The nanobody in this design run covered one face of a helix on its target, along with the loop leading into that helix and a neighbouring strand and loop. The target was a copper-translocating P-type ATPase from Rikenellaceae, and the sequence used may represent a single domain. Every structure and outcome here came from a predictive model, and no binding was measured.

Target sequence: MSKVVYNVKGMMCGHCVMHVQKALETLPGVKANVTLEPAQAEIEFSDKIYDRQELQAVISDKAGNYVLED

Starting nanobody: QVQLVESGGGLAKPGGSLRLSCVATGTLGEILGMGWYRQAPGKDRELVAEILSNGQINYADSVKGRFTISRDDAKNAVYLQMSDLKSEDTAVYYCNILIDEGEDDDFELTTYWGQGTRVTVSS

Computed backbone of the complex, before any changes:
């Protein structure tokens, strides 16, 4: 079981938070705990480990203009 | 197919209290969040308070320590207890609900708004 935390730019309210969380969780084996304060996504992988570019792609495709940062 | 009914607004004096209520009815999917926004004349609508399905509660800085959000899952209701009211709290307050109406392995987030309840704080 692997876990990573990214900062997330662009979230303004809890609707944004839930959008990002639902988008990330469309990936198989991904659980996410997205928070507004701090603006972060804590991502846990139970199977495949996705890199930042793969996670960013799903966010951009399914949620909006939110940016993952190291 | 989702309806939000707000109540509890009205006239208050500075330092007073009001309790807003909002009940969601209709075909409800997975509720991801419930909250209150407000809009004063000539200003943009702003978040006041929200409670998310993951347990997070967010307040605007201007209301922290004075307002409390809560929910009743059995009634699909959200409440805003407003205390120590100030003239800058004067606005139309809107109930808001975020629902996942998605099918299959995807999601579809839909936001529903109430019609608004007016709160006026004046001496």
């Amino acid at each position: 079981m692997s876990k990573v935390v990214y900062n997330v730019k662009g979230m303004m309210c809890g609707h944004c938070v839930m959008h990002v969380q639902k988008a990330l969780e469309t990936l198989p084996g991904v659980k996410a705990n997205v928070t507004l304060e701090p603006a972060q996504a804590e991502i846990e992988f139970s199977d495949k480990i996705y890199d930042r570019q793969e996670l960013q792609a799903v966010i951009s495709d399914k949620a909006g203009n939110y940016v993952l940062e190291d | 197919q989702v309806q939000l009914v707000e109540s509890g607004g009205g006239l208050a004096k500075p330092g007073g209290s009001l309790r807003l209520s909002c009940v969601a009815t209709g075909t409800l999917g997975e509720i991801l969040g419930m909250g209150w926004y407000r809009q004063a004349p000539g200003k943009d609508r702003e978040l006041v308070a929200e409670i998310l399905s993951n347990g997070q509660i967010n307040y605007a800085d201007s209301v922290k320590g004075r307002f409390t959000i809560s929910r009743d899952d059995a009634k699909n209701a959200v409440y805003l207890q407003m205390s120590d009211l100030k003239s800058e709290d004067t606005a139309v307050y809107y109930c808001n609900i975020l629902i996942d109406e998605g099918e299959d392995d995807d999601f579809e987030l839909t936001t529903y708004w109430g019609q608004g309840t007016r709160v006026t704080v004046s001496s």

At the start, CDR1 lay against the target's M18 and K22, CDR2 reached from its G14 across to L36, and CDR3 followed the helix from H15 to T26 and met K62. A script made each candidate by swapping residues in the working design, the best one so far. Numbering is sequential along each chain, with no antibody scheme, and residues are the nanobody's unless assigned to the target.

## Candidate 1: serine in CDR3

G102->S replaced a glycine that had no lasting contact with the target. The ranking was essentially unchanged, and the swap was dropped. Serine also stayed clear of the interface, which probably explains the indifference.

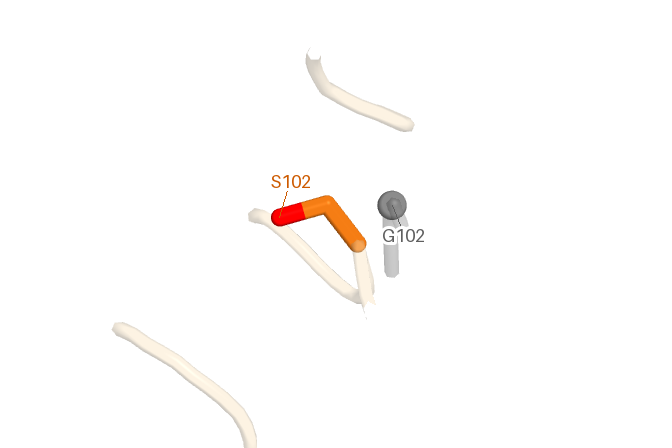
G102->S, with no target residue near enough to draw; close-ups show the old side chain in gray, the new in orange and target residues in blue. Each close-up shows one of several predicted models, with close polar atoms joined by dashes; a bond that most other predictions lack is treated as absent in the text.

## Candidate 2: leucine in CDR1

G33->L changed another glycine with no regular partner on the target. The predicted effect was positive, and this became the working design. Leucine settled against the target's G14 and H15, probably filling space left empty where glycine offered no side chain.

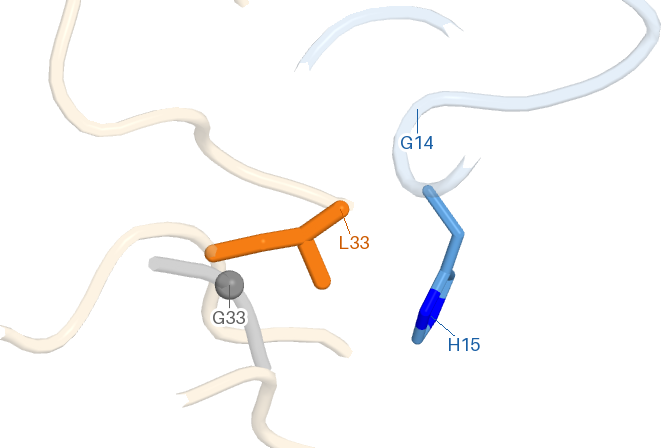
G33->L beside the target's G14 and H15.

## Candidate 3: a pair of tyrosines

L52->Y/F107->Y altered a CDR2 leucine resting on the target's G14, V17 and M18, and a CDR3 phenylalanine lying across its H19, K22, A23, T26 and K62. The result was a large predicted loss.

Y52 kept the leucine's partners, while Y107 left the target's H19 and hydrogen-bonded to its K62 backbone. N54 and Q56 lost their hydrogen bonds to the target backbone at V34 and L36. A ring at 52 may have displaced CDR2, though either swap could have contributed.

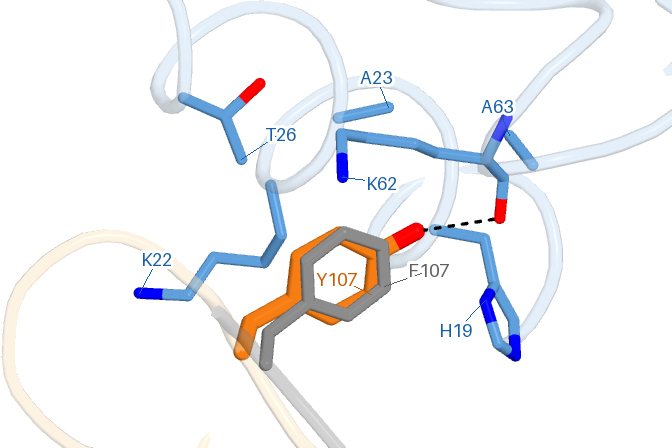
F107->Y among the target's H19, K22, A23, T26 and K62.

## Candidate 4: larger side chains in CDR2

E50->Y/S53->M replaced a glutamate hydrogen-bonded to the target's G14 backbone and a serine that only grazed its M18. The candidate ranked lower. Tyrosine kept the hydrogen bond and added packing on the target's G14, and methionine reached its M18, so the contacts do not explain the loss.

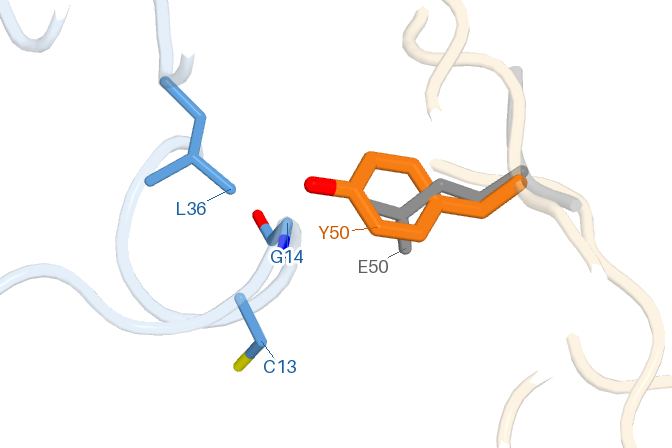
E50->Y near the target's C13, G14 and L36.

## Candidate 5: tryptophan at 54

N54->W removed a CDR2 asparagine that hydrogen-bonded to the target's N33 and V34 backbone. The predicted effect was negative. Tryptophan lay against the target's V17, M18 and Q21 instead, and Q56 lost its bond to the target's L36. Packing on the helix apparently did not repay the loss of polar contacts along the strand.

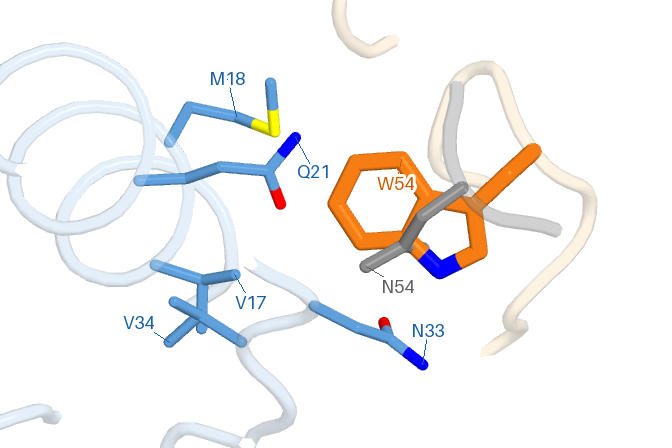
N54->W with the target's V17, M18, Q21, N33 and V34.

## Candidate 6: a charge at 107

F107->E put an acid in place of the ring spanning the target's H19, K22, A23, T26 and K62. It brought a predicted loss. Glutamate touched only the target's K22 and T26 and formed no salt bridge. Despite its lysines, this patch seems to prefer a broad nonpolar partner, which lysine's long hydrocarbon stem can accommodate.

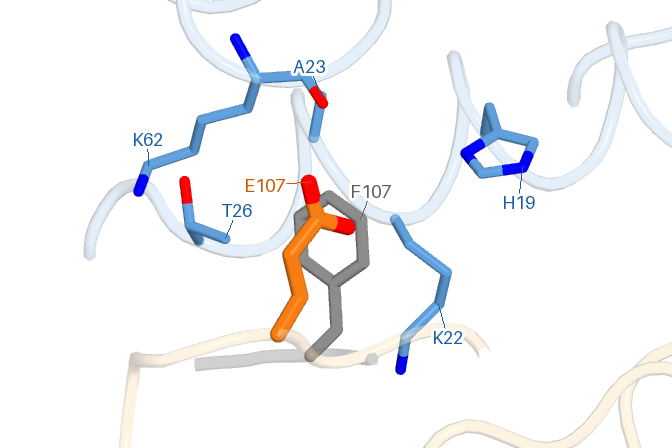
F107->E facing the target's H19, K22, A23, T26 and K62.

## Candidate 7: asparagine at 32

L32->N made a polar residue of the CDR1 leucine that touched the target's M18 and K22. The ranking held level, and leucine stayed. Asparagine retained only the target's M18, while L109 also reached that methionine and Q56 bonded to the target's V34 backbone. These additions may have offset the lost packing.

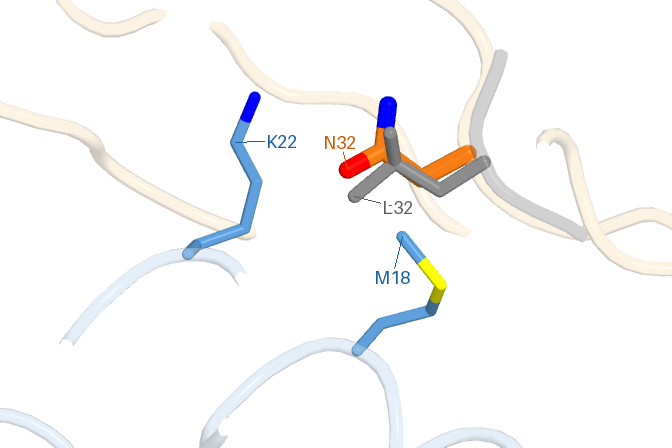
L32->N next to the target's M18 and K22.

## Candidate 8: phenylalanine at 52

L52->F changed just the leucine over the target's G14, V17 and M18. This candidate ranked lower than the working design. The ring kept those partners, but N54 and Q56 lost their bonds to the target backbone, as they had with tyrosine. The repeat suggests that a rigid aromatic group here pushes the rest of CDR2 out of position.

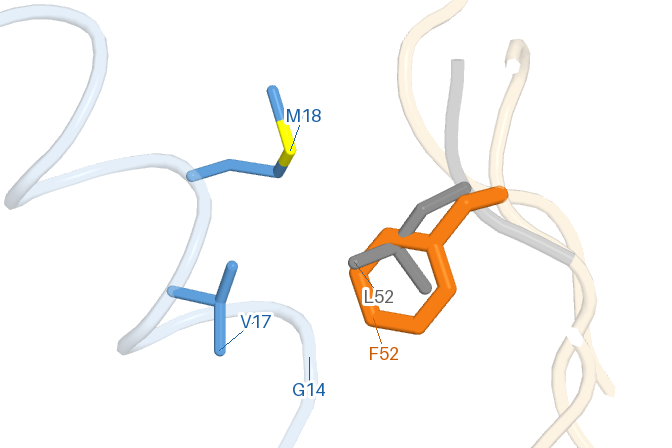
L52->F over the target's G14, V17 and M18.

## Candidate 9: leucine at 53

S53->L enlarged the serine that brushed the target's M18. The predicted effect was neutral, so the swap was not kept. Leucine found no stable contact, and its extra nonpolar surface probably went unused.

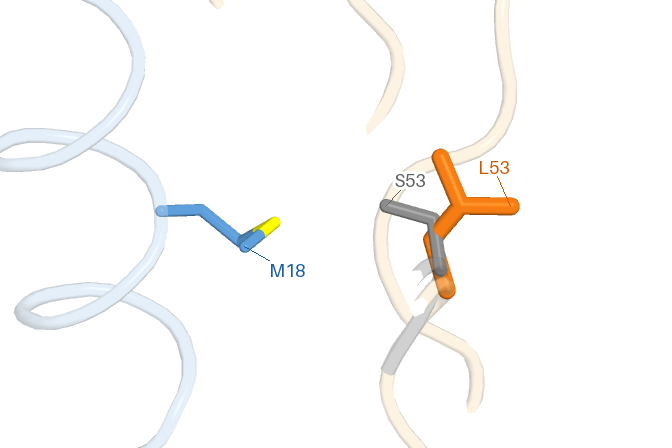
S53->L shown with the target's M18.

## Candidate 10: methionine and glutamate in CDR2

L52->M/Q56->E replaced the leucine on the target's G14, V17 and M18, and a glutamine that touched its T35 and bonded to its L36 backbone. The pair gave a predicted gain and joined L33 in the working design.

Methionine kept the same partners. Glutamate rested on the target's T35 and L36 and hydrogen-bonded to the backbone of both L36 and E37. A carboxylate suits backbone NH groups, and flexible methionine may fit where rings did not, but neither swap was tested alone.

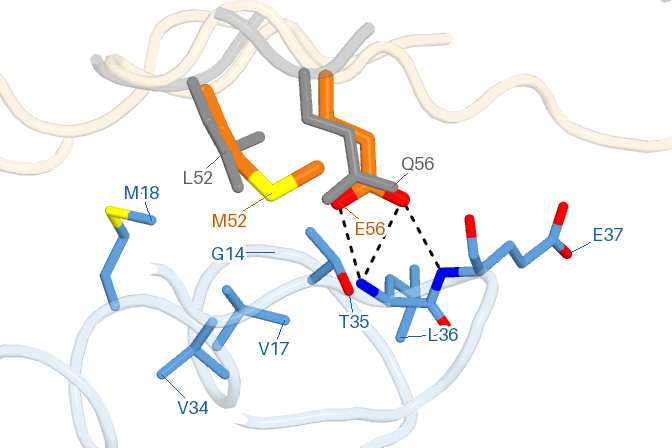
L52->M/Q56->E with the target's G14, V17, M18, T35, L36 and E37.

## Candidate 11: positions 32 and 106

L32->F/D106->G changed the leucine on the target's M18 and K22, along with a CDR3 aspartate salt-bridged to its K62. The predicted effect was strongly negative. The nanobody could not be placed on the target with confidence, leaving no reliable contacts to explain why.

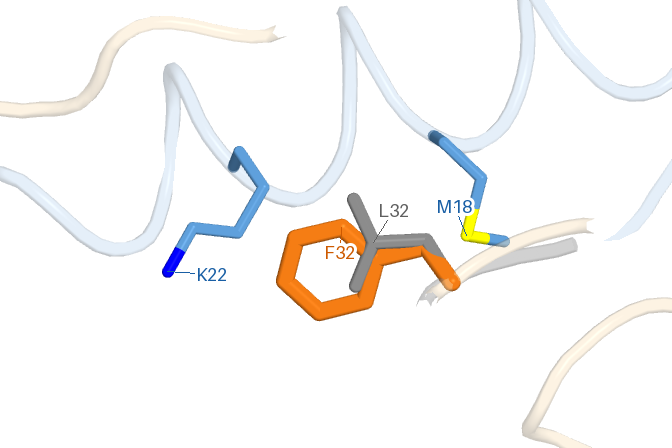
L32->F shown with the target's M18 and K22.

## Candidate 12: positions 102 and 106

G102->S/D106->G paired a swap at the noncontacting glycine with removal of the same salt bridge to the target's K62. It ranked higher, and both swaps were carried forward.

Neither new residue held a contact, but E50 now touched the target's C13 and L109 its K22. Since G102->S had been neutral in an earlier background, glycine at 106 is the likelier cause, perhaps by letting CDR3 relax. That also casts suspicion on F32 in the previous candidate.

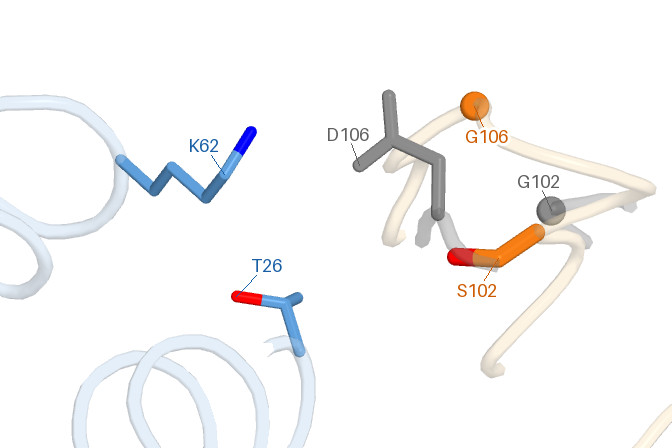
G102->S/D106->G with the target's T26 and K62.

## Candidate 13: replacing asparagines

N58->W/N96->I altered a CDR2 residue resting on the target's L36 and a CDR3 residue hydrogen-bonded to its H15. A large predicted loss followed.

Tryptophan still met the target's L36, but isoleucine scarcely reached its H15, which bonded to T111 instead. E50 also left the target's C13. Losing the histidine's original polar partner or crowding the loop could each be responsible.

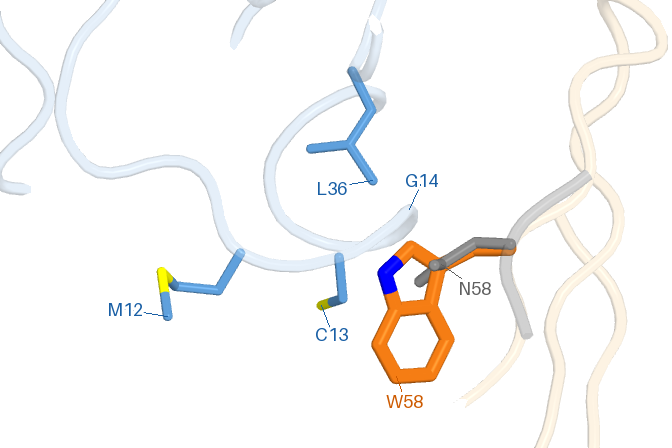
N58->W near the target's M12, C13, G14 and L36.

## Candidate 14: the CDR3 leucines

In L98->M/L109->F, the first leucine had covered the target's H15, M18 and H19, and the second its H19 and K22. The candidate ranked far lower.

M98 lost the target's H19, while F109 kept its partners. Over in CDR2, N54 gained a hydrogen bond to the target's Q21, but E56 let go of its L36 and E37. Reshaping the central packing may have shifted the whole nanobody.

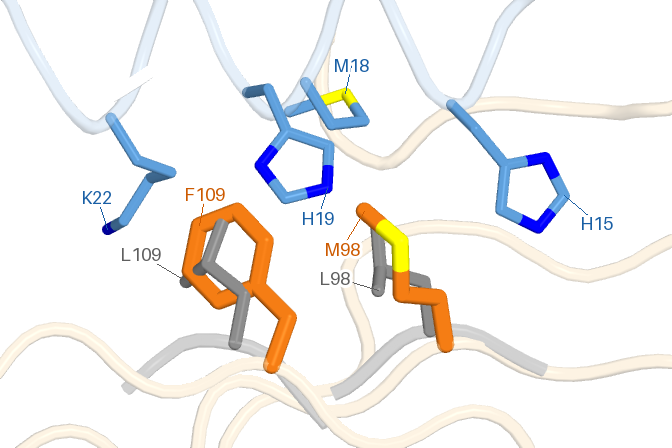
L98->M/L109->F against the target's H15, M18, H19 and K22.

## Candidate 15: rings at 53 and 100

S53->H/D100->Y replaced the serine skimming the target's M18 and a CDR3 aspartate that lay against its K22 in a salt bridge. The predicted effect was sharply negative.

Histidine touched the target's M18 and tyrosine its K22, but that lysine lost its salt bridges to both D100 and E30, as well as contact with L109. An uncompensated positive charge is a plausible cause, although H53 may share the blame.

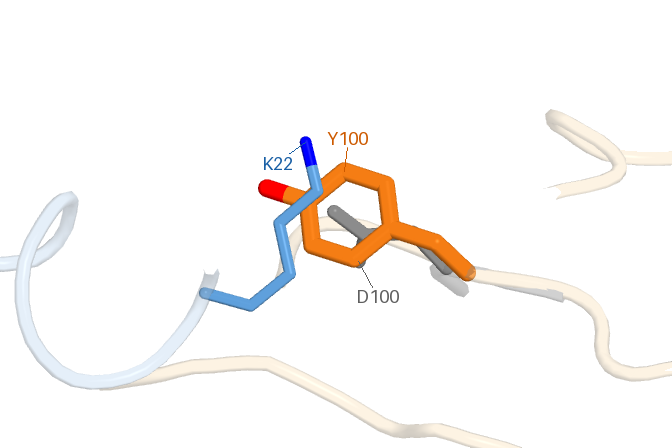
D100->Y beside the target's K22.

## Candidate 16: revisiting 33 and 52

L33->G/M52->L restored the starting residues where leucine now covered the target's G14, H15 and M18, and methionine its G14, V17 and M18. The predicted loss was large.

L52 kept methionine's partners, but G33 had no steady contact. E50, N58 and L109 lost the target's C13, L36 and K22 respectively, while N54 gained its M18. Reopening the space at 33 probably mattered, in line with candidate 2, though the share due to 52 is unknown.

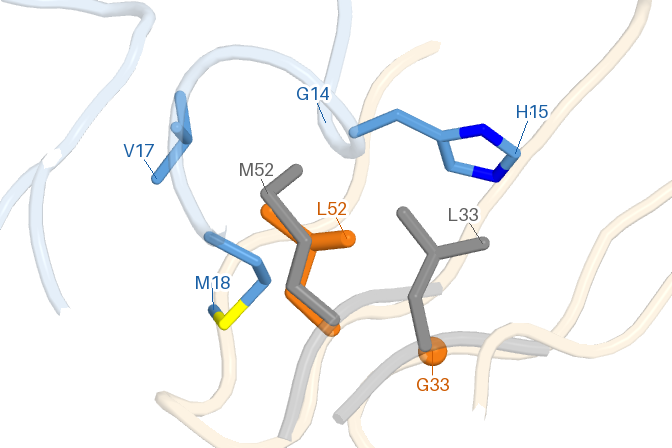
L33->G/M52->L with the target's G14, H15, V17 and M18.

## What this target wants

The best design was candidate 12, which carried G33->L/L52->M/Q56->E/G102->S/D106->G. It ranked far higher than the start, and its interface was predicted with confidence.

Final nanobody: QVQLVESGGGLAKPGGSLRLSCVATGTLGEILLMGWYRQAPGKDRELVAEIMSNGEINYADSVKGRFTISRDDAKNAVYLQMSDLKSEDTAVYYCNILIDESEDDGFELTTYWGQGTRVTVSS

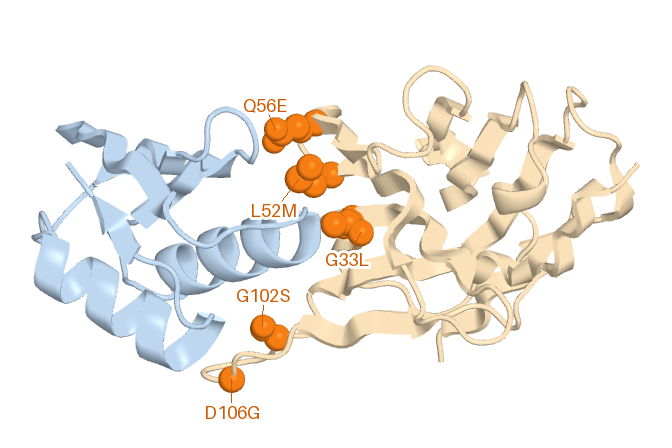
The final complex, with the target in pale blue, the nanobody in pale orange and side chains that differ from the start as orange spheres.

The predictions favor aliphatic side chains over the target helix from G14 to K22, supplied by L33, M52, L98 and L109, with the clearest evidence for leucine at 33. They also favor keeping phenylalanine at 107, against the target's K22, A23, T26 and K62.

Around that core, the preferred design has polar groups with specific partners. E50 bonds to the target's G14 backbone, E56 to its L36 and E37 backbone, and N96 to its H15, while E30 and D100 pair with its K22. A salt bridge from 106 appears dispensable, and the single swaps at 32, 53 and 102 made little difference.

The predictions argue against aromatic rings at 52, tryptophan at 54 and glutamate at 107. Paired swaps also warn, less directly, against a ring at 32 and against replacing N96, D100 or the CDR3 leucines. Above all, they favor packing that leaves CDR2 in place: every candidate that lost the hydrogen bond from position 56 to the target's L36 ranked lower.